# Substitutions in a minibinder against an archaeal DUF2299 protein

Target, a DUF2299 domain-containing protein from Archaea (possibly a single domain of it): MSEDIKEKIKGWLEEEKVFKEEVEDEKAEFHFAVEYPSGSGQSCEIIKLKDKDIFIIGSRIVLSEEHFKAIHSMQKSQKDSLLWQVRFDLLFREPEFRIIPSVEEFKSIEFTDNLYLEEITLPVLMGKLKEIFRCKLYIIWRLTQLISSADENSGLYQ

Starting binder, a helical design of 75 residues: DREEEYFRNRDARIFLQFFSQLSDAGRVTPEELEAIKAFGKNVLKLSDEEIDELTAFGKEYYAEGGSLWAYYRNR

Here is the predicted structure of the unmutated complex.
């Protein structure tokens, strides 16, 4: 176990006031849960893989029942267009994304990125957290916009 | 090795992400493949050779589950 890098990263997260806890995880060399931004309630995971010099950084949004219903009550062509626009907007961002369980049954979305050990510095790590958070904000904004449009258009009640 | 090379390259990463969004575990219809190649050529300005290499990689990579996060989560 690399006590040096683990304690260094934990110290960074504590200094930035985003550290939450160390997660017991038999698949990982170590696993930290963070809250980014600090005080936001938005969680993110930092996972060091065993036997690889790679960190995985990831977070997930689960749609509320209201947002789920709003998306899946749309006419098929409108839903397909919305979800393709979302996917196109996300394609050019650095984090990977995965719509779960499928585009047709969109219930949650995961954002992930990788960070190699030789690249890890405080600014780079915080940048990864920030970019994942920005992707989450994008989704929240699109869902808020969808609900606002539904309220203004009574035709959606059909 | 090729995984690291491609995912550290911005255009290759974006191409593979688009491929994953259109494919089903790496499988693509002829229409989907044409759209993927057009995206690579016209949007990303990739050569035909680059597109062919990335497509072959994507078919294998996503058939095996894809990203390290997916592997980690599912085993």
């Amino acid at each position: 176990m690399s006590e040096d890098i683990k304690e260094k990263i934990k110290g960074w997260l504590e200094e930035e006031k985003v550290f939450k806890e160390e997660v017991e995880d038999e698949k990982a060399e170590f696993h930290f849960a963070v809250e980014y931004p600090s005080g936001s309630g938005q969680s993110c995971e930092i996972i060091k893989l065993k036997d690889k010099d790679i960190f995985i950084i990831g977070s997930r949004i689960v749609l509320s029942e209201e947002h789920f219903k709003a998306i899946h009550s749309m006419q098929k062509s409108q839903k397909d267009s919305l979800l393709w626009q979302v996917r196109f907007d996300l394609l050019f961002r650095e984090p990977e994304f995965r719509i779960i369980p499928s585009v047709e049954e969109f219930k949650s979305i995961e954002f992930t990125d990788n960070l190699y050990l030789e690249e890890i510095t405080l600014p780079v790590l915080m940048g990864k957290l920030k970019e994942i958070f920005r992707c989450k904000l994008y989704i929240i904004w699109r869902l808020t916009q969808l609900i606002s449009s539904a309220d203004e258009n009574s035709g959606l009640y059909q | 090795d090729r995984e690291e090379e491609y995912f550290r390259n911005r255009d290759a990463r974006i191409f593979l992400q688009f491929f994953s969004q259109l494919s089903d575990a790496g499988r693509v219809t002829p229409e989907e493949l044409e759209a993927i190649k057009a995206f690579g050529k016209n949007v990303l300005k990739l050569s035909d050779e680059e597109i062919d290499e990335l497509t072959a990689f994507g078919k294998e990579y996503y058939a095996e589950g894809g990203s390290l996060w997916a592997y980690y989560r599912n085993r």

The site combined a hydrophobic stretch of target helix (W84, F88, L91, F92), the loop after it (R93 to P95), and strands bearing I47, I54, I56 and Y116. Acidic target residues included D25, E94, E110, E118 and E119. The binder met these surfaces mainly through helices 1, 2 and 5.

All structures and outcomes here were predicted by computation, and none was tested experimentally. Each step was built on and compared with the best design so far, called the reference.

## 1. R to Y at position 13

Binder R13, in helix 2, lay against target E94 and hydrogen-bonded to the backbone of target R93 and E94. R to Y — predicted call: far worse.

The variant could not be placed reliably on the target, so its contacts were unknown. A flexible, positive side chain probably suited the loop around acidic E94 better than an aromatic ring. The starting design remained the reference.

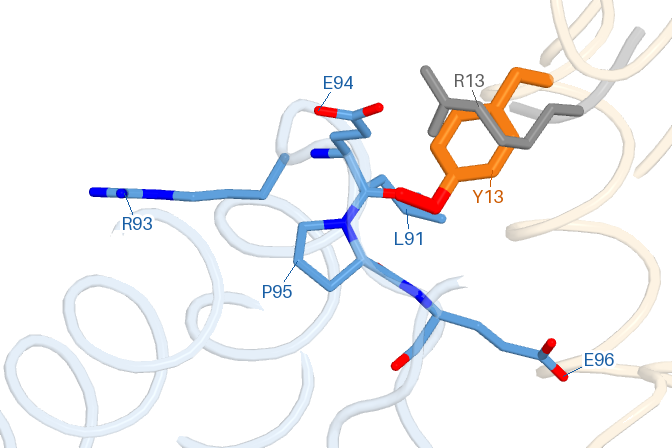
R to Y at binder position 13 beside target R93, E94 and P95, with the old side chain gray, the new one orange and target residues blue. Throughout, dashed lines are the polar contacts of just the one model drawn; a bond that most other predictions lack is treated as absent in the text.

## 2. L to K at position 22

Binder L22, in helix 2, rested on target W84. In the L to K variant, predicted recognition of the target was far poorer than in the reference.

No dependable pose emerged. The likely cost was exchanging a hydrophobic partner for the indole ring for a charged group that prefers water. L22 was kept.

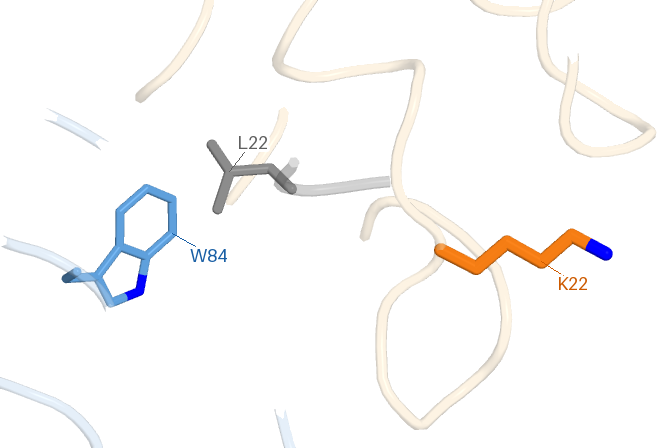
L to K at binder position 22 beside target W84, with the variant laid onto the earlier pose.

## 3. F to M at position 18

Binder F18, one helical turn from L22, contacted target W84 and L91. The thing to know about F to M is that it greatly weakened the modelled interaction.

The binding arrangement was again uncertain. Methionine is also hydrophobic, which suggested that this patch needed the flat, rigid shape of the phenyl ring. The substitution was dropped.

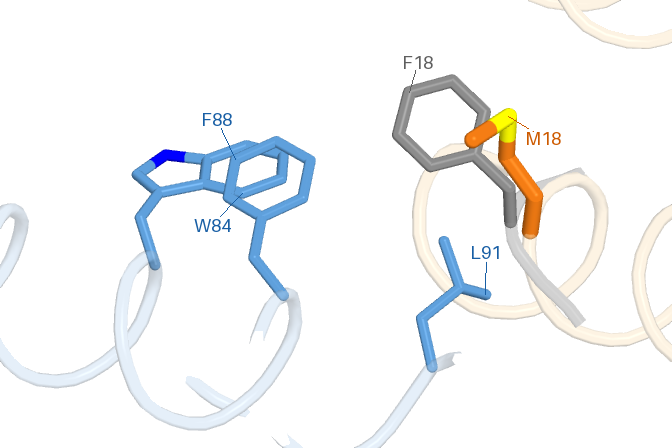
F to M at binder position 18, with target W84, F88 and L91.

## 4. F to W at position 18 and Q to F at position 21

In binder helix 2, F18 sat against target W84 and L91, while Q21 hydrogen-bonded to target R87 and touched target F97. F to W with Q to F — predicted call: far worse.

There was no trustworthy pose to inspect. Tryptophan may have been too bulky, and phenylalanine cannot make glutamine's side-chain hydrogen bond, but the two effects could not be separated. Neither substitution was kept.

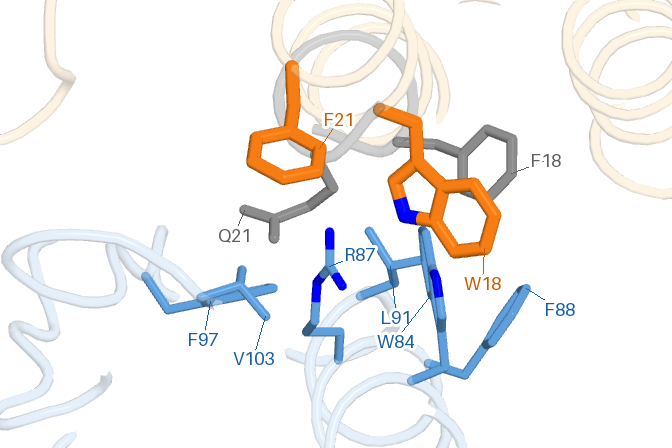
F to W at binder position 18 and Q to F at 21, laid onto the earlier pose near target W84, R87, L91 and F97.

## 5. R to K at position 75

Binder R75, in the terminal loop, only grazed target K27. In the R to K variant, predicted recognition was about equal to that of the reference.

Lysine made the same glancing contact. Elsewhere, binder R8 slipped off target Y116 and binder Q17 off target L91, at no evident net cost. A charge-preserving swap at the periphery probably mattered little. R75 stayed.

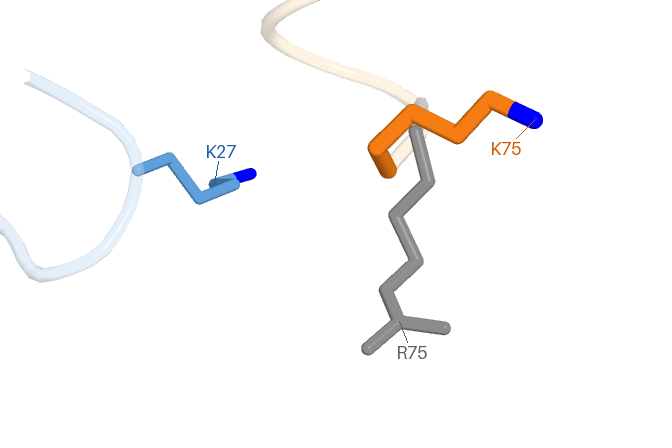
R to K at binder position 75, beside target K27.

## 6. V to T at position 43 and L to P at position 68

Binder V43, in helix 3, brushed target F92, and binder L68, in helix 5, lay on target I54 and I56. Together, V to T and L to P strengthened the predicted interaction.

Both new residues kept the old partners. Binder S67 gained a hydrogen bond to target E96, while binder R8, R13 and W69 lost contacts with target Y116, the E94 backbone and I47, respectively. Proline may have steadied the start of helix 5, but neither substitution was tried alone. Both were carried into the new reference.

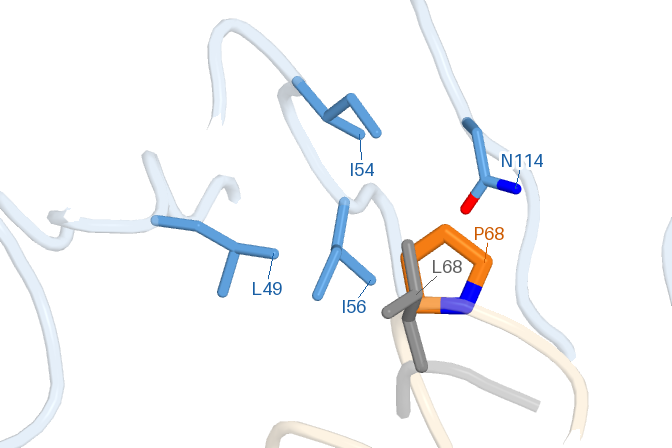
L to P at binder position 68, with target L49, I54, I56 and N114.

## 7. F to M at position 39 and Y to K at position 72

Binder F39, in helix 3, contacted target F88 and F92. Binder Y72, in helix 5, hydrogen-bonded to target D25 and nestled among target K27, I47, L49 and I56. F to M with Y to K — predicted call: far worse.

K72 formed a salt bridge with target D25 but lost the ring's packing, and M39 only skimmed target L91 and F92. Binder W69 also lost its hydrogen bond to target E110. The ion pair apparently could not repay the lost aromatic surface, though each substitution's share was unknown. Both were dropped.

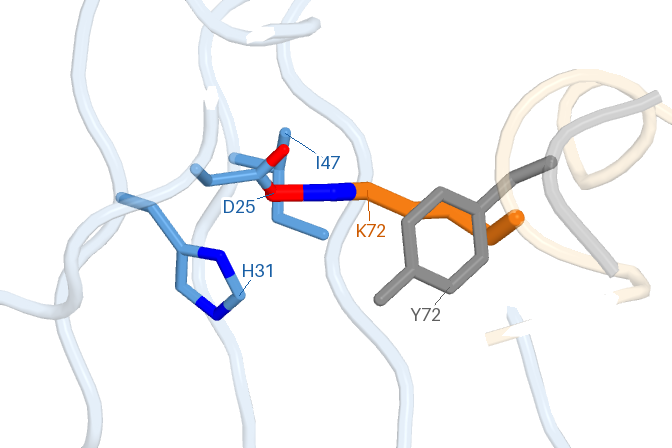
Y to K at binder position 72 near target D25, H31 and I47, with the old binder laid onto the new pose.

## 8. Q to M at position 17 and F to L at position 39

Binder Q17, in helix 2, touched target L91 and F97 and hydrogen-bonded to the F97 backbone. Binder F39 lay against target F88 and F92. In the variant with Q to M and F to L, predicted recognition was far poorer than in the reference.

M17 retained only target L91, and L39 scarcely reached target F88. Either loss could have been responsible, although this step and the previous one both removed the F39 ring. The reference stood.

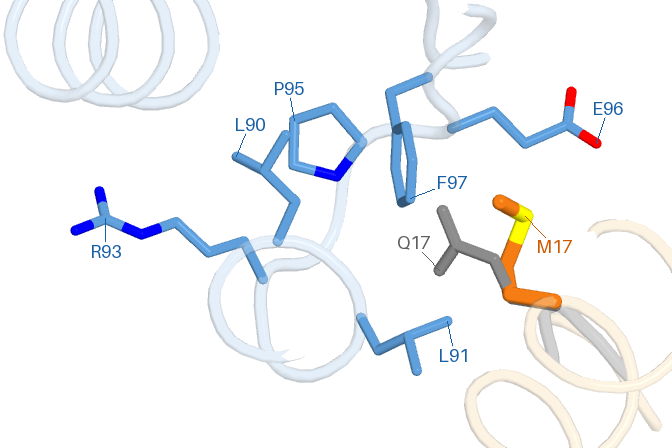
Q to M at binder position 17, with target L90, L91, P95 and F97.

## 9. Q to K at position 17

Binder Q17 still lay by target L91 and F97, bonded to the latter's backbone. The thing to know about Q to K is that it strengthened the modelled interaction.

K17 hydrogen-bonded to the backbone of target L90, L91, R93 and P95 and ran alongside L91, E96 and F97. Binder W69 gained packing against target I47, I57 and G58, while binder R13 and S67 lost hydrogen bonds. An ammonium group suits the exposed carbonyls at the end of a helix, but the gain could also have come from removing glutamine or reseating W69. K17 joined the reference.

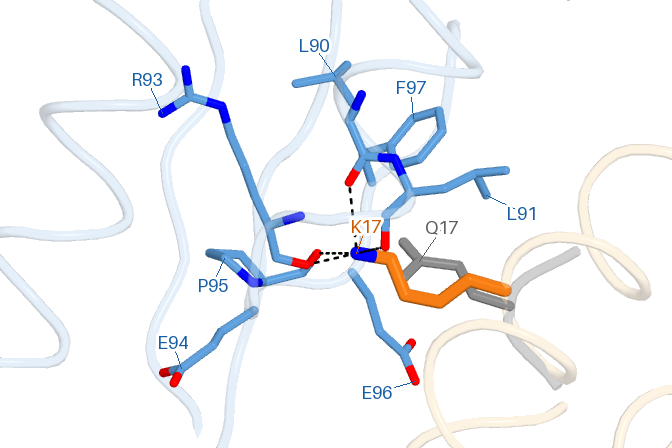
Q to K at binder position 17, with target L90, L91 and R93 to F97.

## 10. Y to F at position 72

Binder Y72 offered its hydroxyl to target D25 and contacted target K27, I47, L49 and I56. Y to F — predicted call: worse.

F72 kept target I47 and I56 but shifted toward G58 and T112, and binder W69 lost its hold on those two isoleucines. Binder Y71 took over the hydrogen bond to target D25. The Y72 hydroxyl had probably held its ring in a place that left room for W69. Tyrosine was retained.

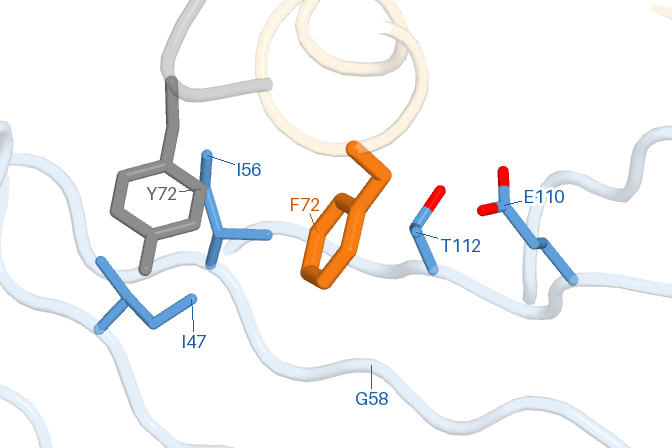
Y to F at binder position 72 near target I47, I56, G58 and T112, with the old binder laid onto the new pose.

## 11. D to E at position 11 and Y to W at position 72

Binder D11, in helix 2, had no lasting target contact, whereas binder Y72 spanned target D25 and the hydrophobic strand surface. With D to E and Y to W, predicted recognition was far poorer than in the reference.

E11 remained unengaged. W72 left target D25, lay across target E45, I47, I56, G58 and T112, and hydrogen-bonded to target E110. Binder W69 lost target I47 and I57, suggesting that the tryptophans competed for one surface, though an effect of E11 could not be excluded. Neither was kept.

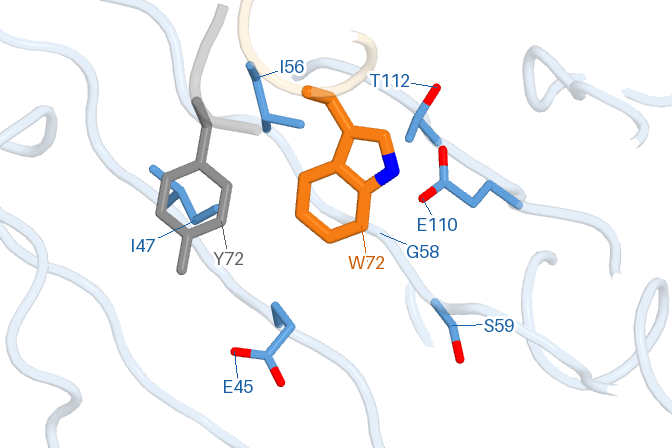
Y to W at binder position 72 near target E45, I47, I56 and E110, with the old binder laid onto the new pose.

## 12. W to S at position 69

Binder W69, in helix 5, covered target I47, I56, I57, G58 and T112 and hydrogen-bonded to target E110. W to S weakened the predicted interaction.

Serine made only faint contact with target I56, E96 and T112, and binder F39 came away from target F88 and F92. New hydrogen bonds from binder E3 and Y62 did not compensate. The indole had probably filled the space above target G58, which has no side chain. W69 stayed.

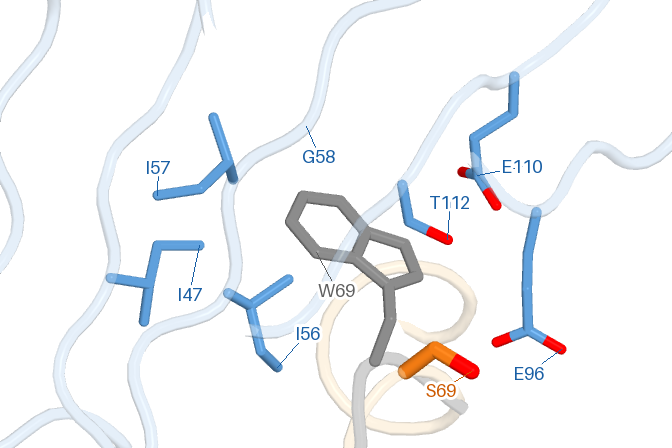
W to S at binder position 69, with target I47, I56, G58, E110 and T112.

## 13. E to R at position 4

Binder E4, in helix 1, touched target Y116 and sat close to the like charge of target E118. E to R — predicted call: better.

R4 kept the Y116 contact and formed salt bridges with target E118 and E119. Binder R8 returned to target Y116 and bonded to the target N114 backbone, although it also approached positive target K128. Turning repulsion into attraction was the likely benefit. R4 entered the reference.

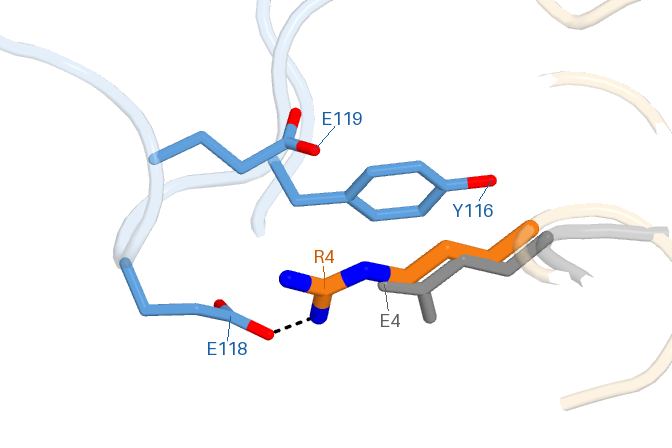
E to R at binder position 4, with target Y116, E118 and E119.

## 14. K to A at position 17

Binder K17 bonded to the backbone of target L90, L91, R93 and P95. In the K to A variant, predicted recognition was about equal to that of the reference.

Alanine merely brushed target L91, and binder S67 regained its hydrogen bond to target E96. The contacts did not readily explain this tolerance. The gain in step 9 may have owed more to losing glutamine than to lysine's bonds. The reference kept K17.

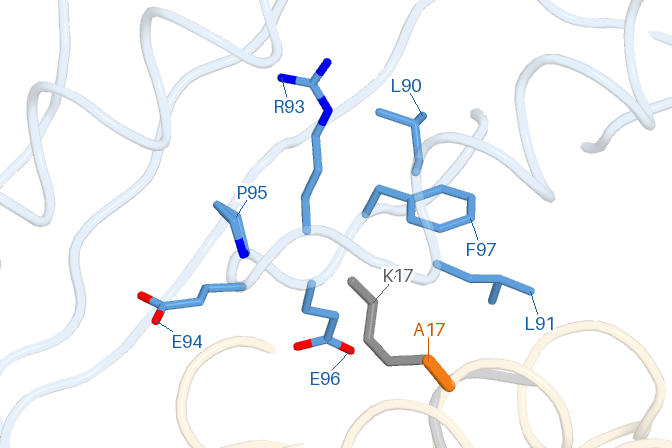
K to A at binder position 17, with target L90, L91 and R93 to F97.

## 15. R to I at position 13 and R to K at position 75

Binder R13 now rested on target E94 without its earlier hydrogen bonds, and binder R75 grazed target K27. The thing to know about R to I with R to K is that the pair greatly weakened the modelled interaction.

I13 had no stable partner, K75 still grazed target K27, and binder R4 and R8 lost contacts. Since R to K alone had been neutral in an earlier background, position 13 was the likelier cause. As in step 1, positive charge near target E94 seemed important. Both substitutions were dropped.

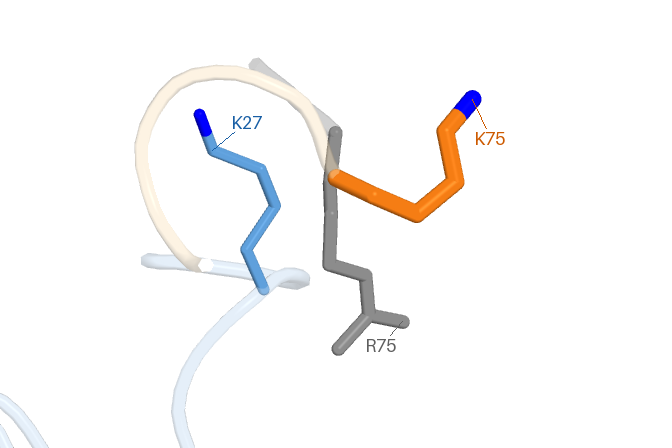
R to K at binder position 75, next to target K27.

## 16. R to K at position 4

Binder R4 lay on target Y116 and paired with target E118 and E119. R to K — predicted call: no appreciable difference.

K4 kept target Y116 and the E118 salt bridge but lost E119. Positive charge therefore appeared to matter more than arginine's particular shape. R4 was retained.

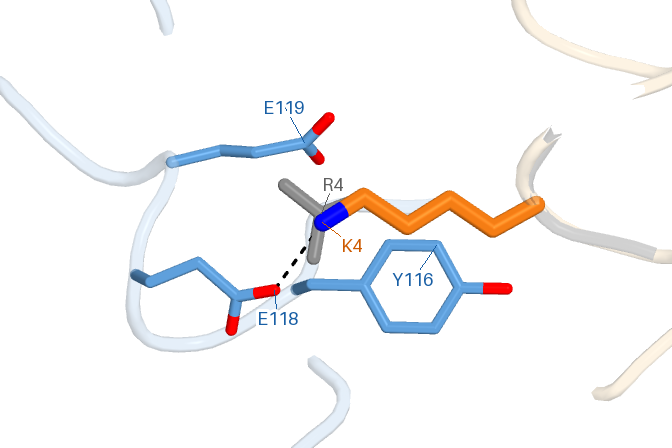
R to K at binder position 4, with target Y116, E118 and E119.

## 17. Y to R at position 62

Binder Y62, in helix 4, made only marginal contact with target E96. In the Y to R variant, predicted recognition was far poorer than in the reference.

R62 found no steady partner despite the nearby acid. Binder R4, R8 and W69 lost packing against target E118, Y116 and I57, respectively. Local contacts did not explain so large a loss, but tyrosine may have supported the binder's own fold. Y62 stayed.

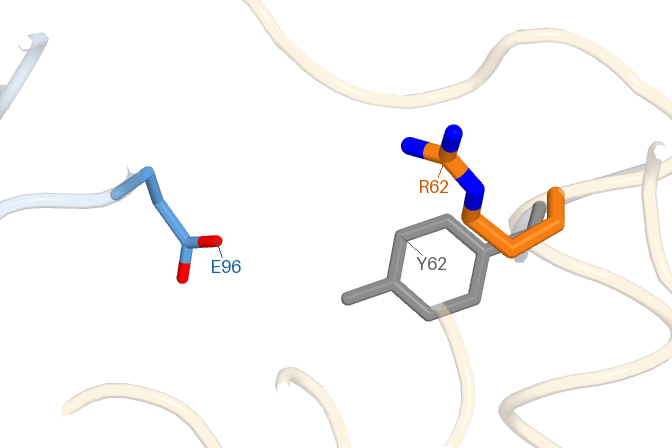
Y to R at binder position 62, beside target E96.

## The resulting design and what the target favors

The best design carried E to R at position 4, Q to K at 17, V to T at 43 and L to P at 68. It was predicted to be far better than the start, with a confidently modelled interface.

Final binder: DREREYFRNRDARIFLKFFSQLSDAGRVTPEELEAIKAFGKNTLKLSDEEIDELTAFGKEYYAEGGSPWAYYRNR

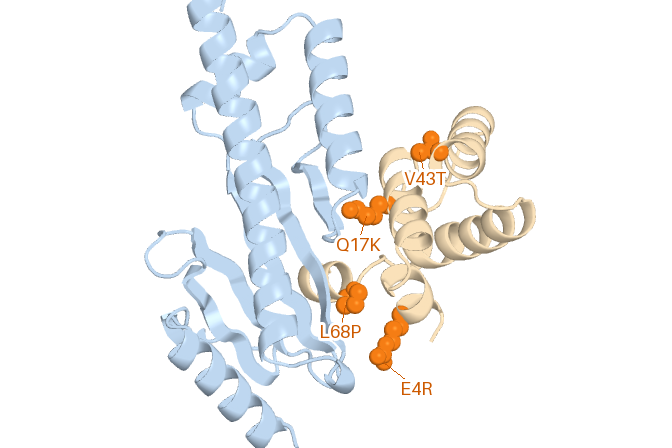
The final complex, with the target pale blue, the binder pale orange and the side chains that differ from the start as orange spheres.

The predictions favored two hydrophobic anchors. Against the target helix from W84 to F92, they preferred phenylalanine at binder position 18, leucine at 22 and probably phenylalanine at 39. Against the target strands, they preferred tryptophan at 69 and tyrosine at 72, whose rings packed while hydrogen-bonding to target E110 and D25, respectively.

Around these anchors, they favored positive charge facing target acids: arginine or lysine at binder position 4, near E118, and arginine at 13, near E94. Position 17 accepted lysine or alanine. Binder T43 and P68 were supported only as a pair, and Q21, like F39, was never changed alone.

The predictions argued against an acid at position 4, a lysine in either anchor, resizing the anchoring rings, and removing the Y72 hydroxyl. They also favored keeping binder Y62, even though it hardly reached the target.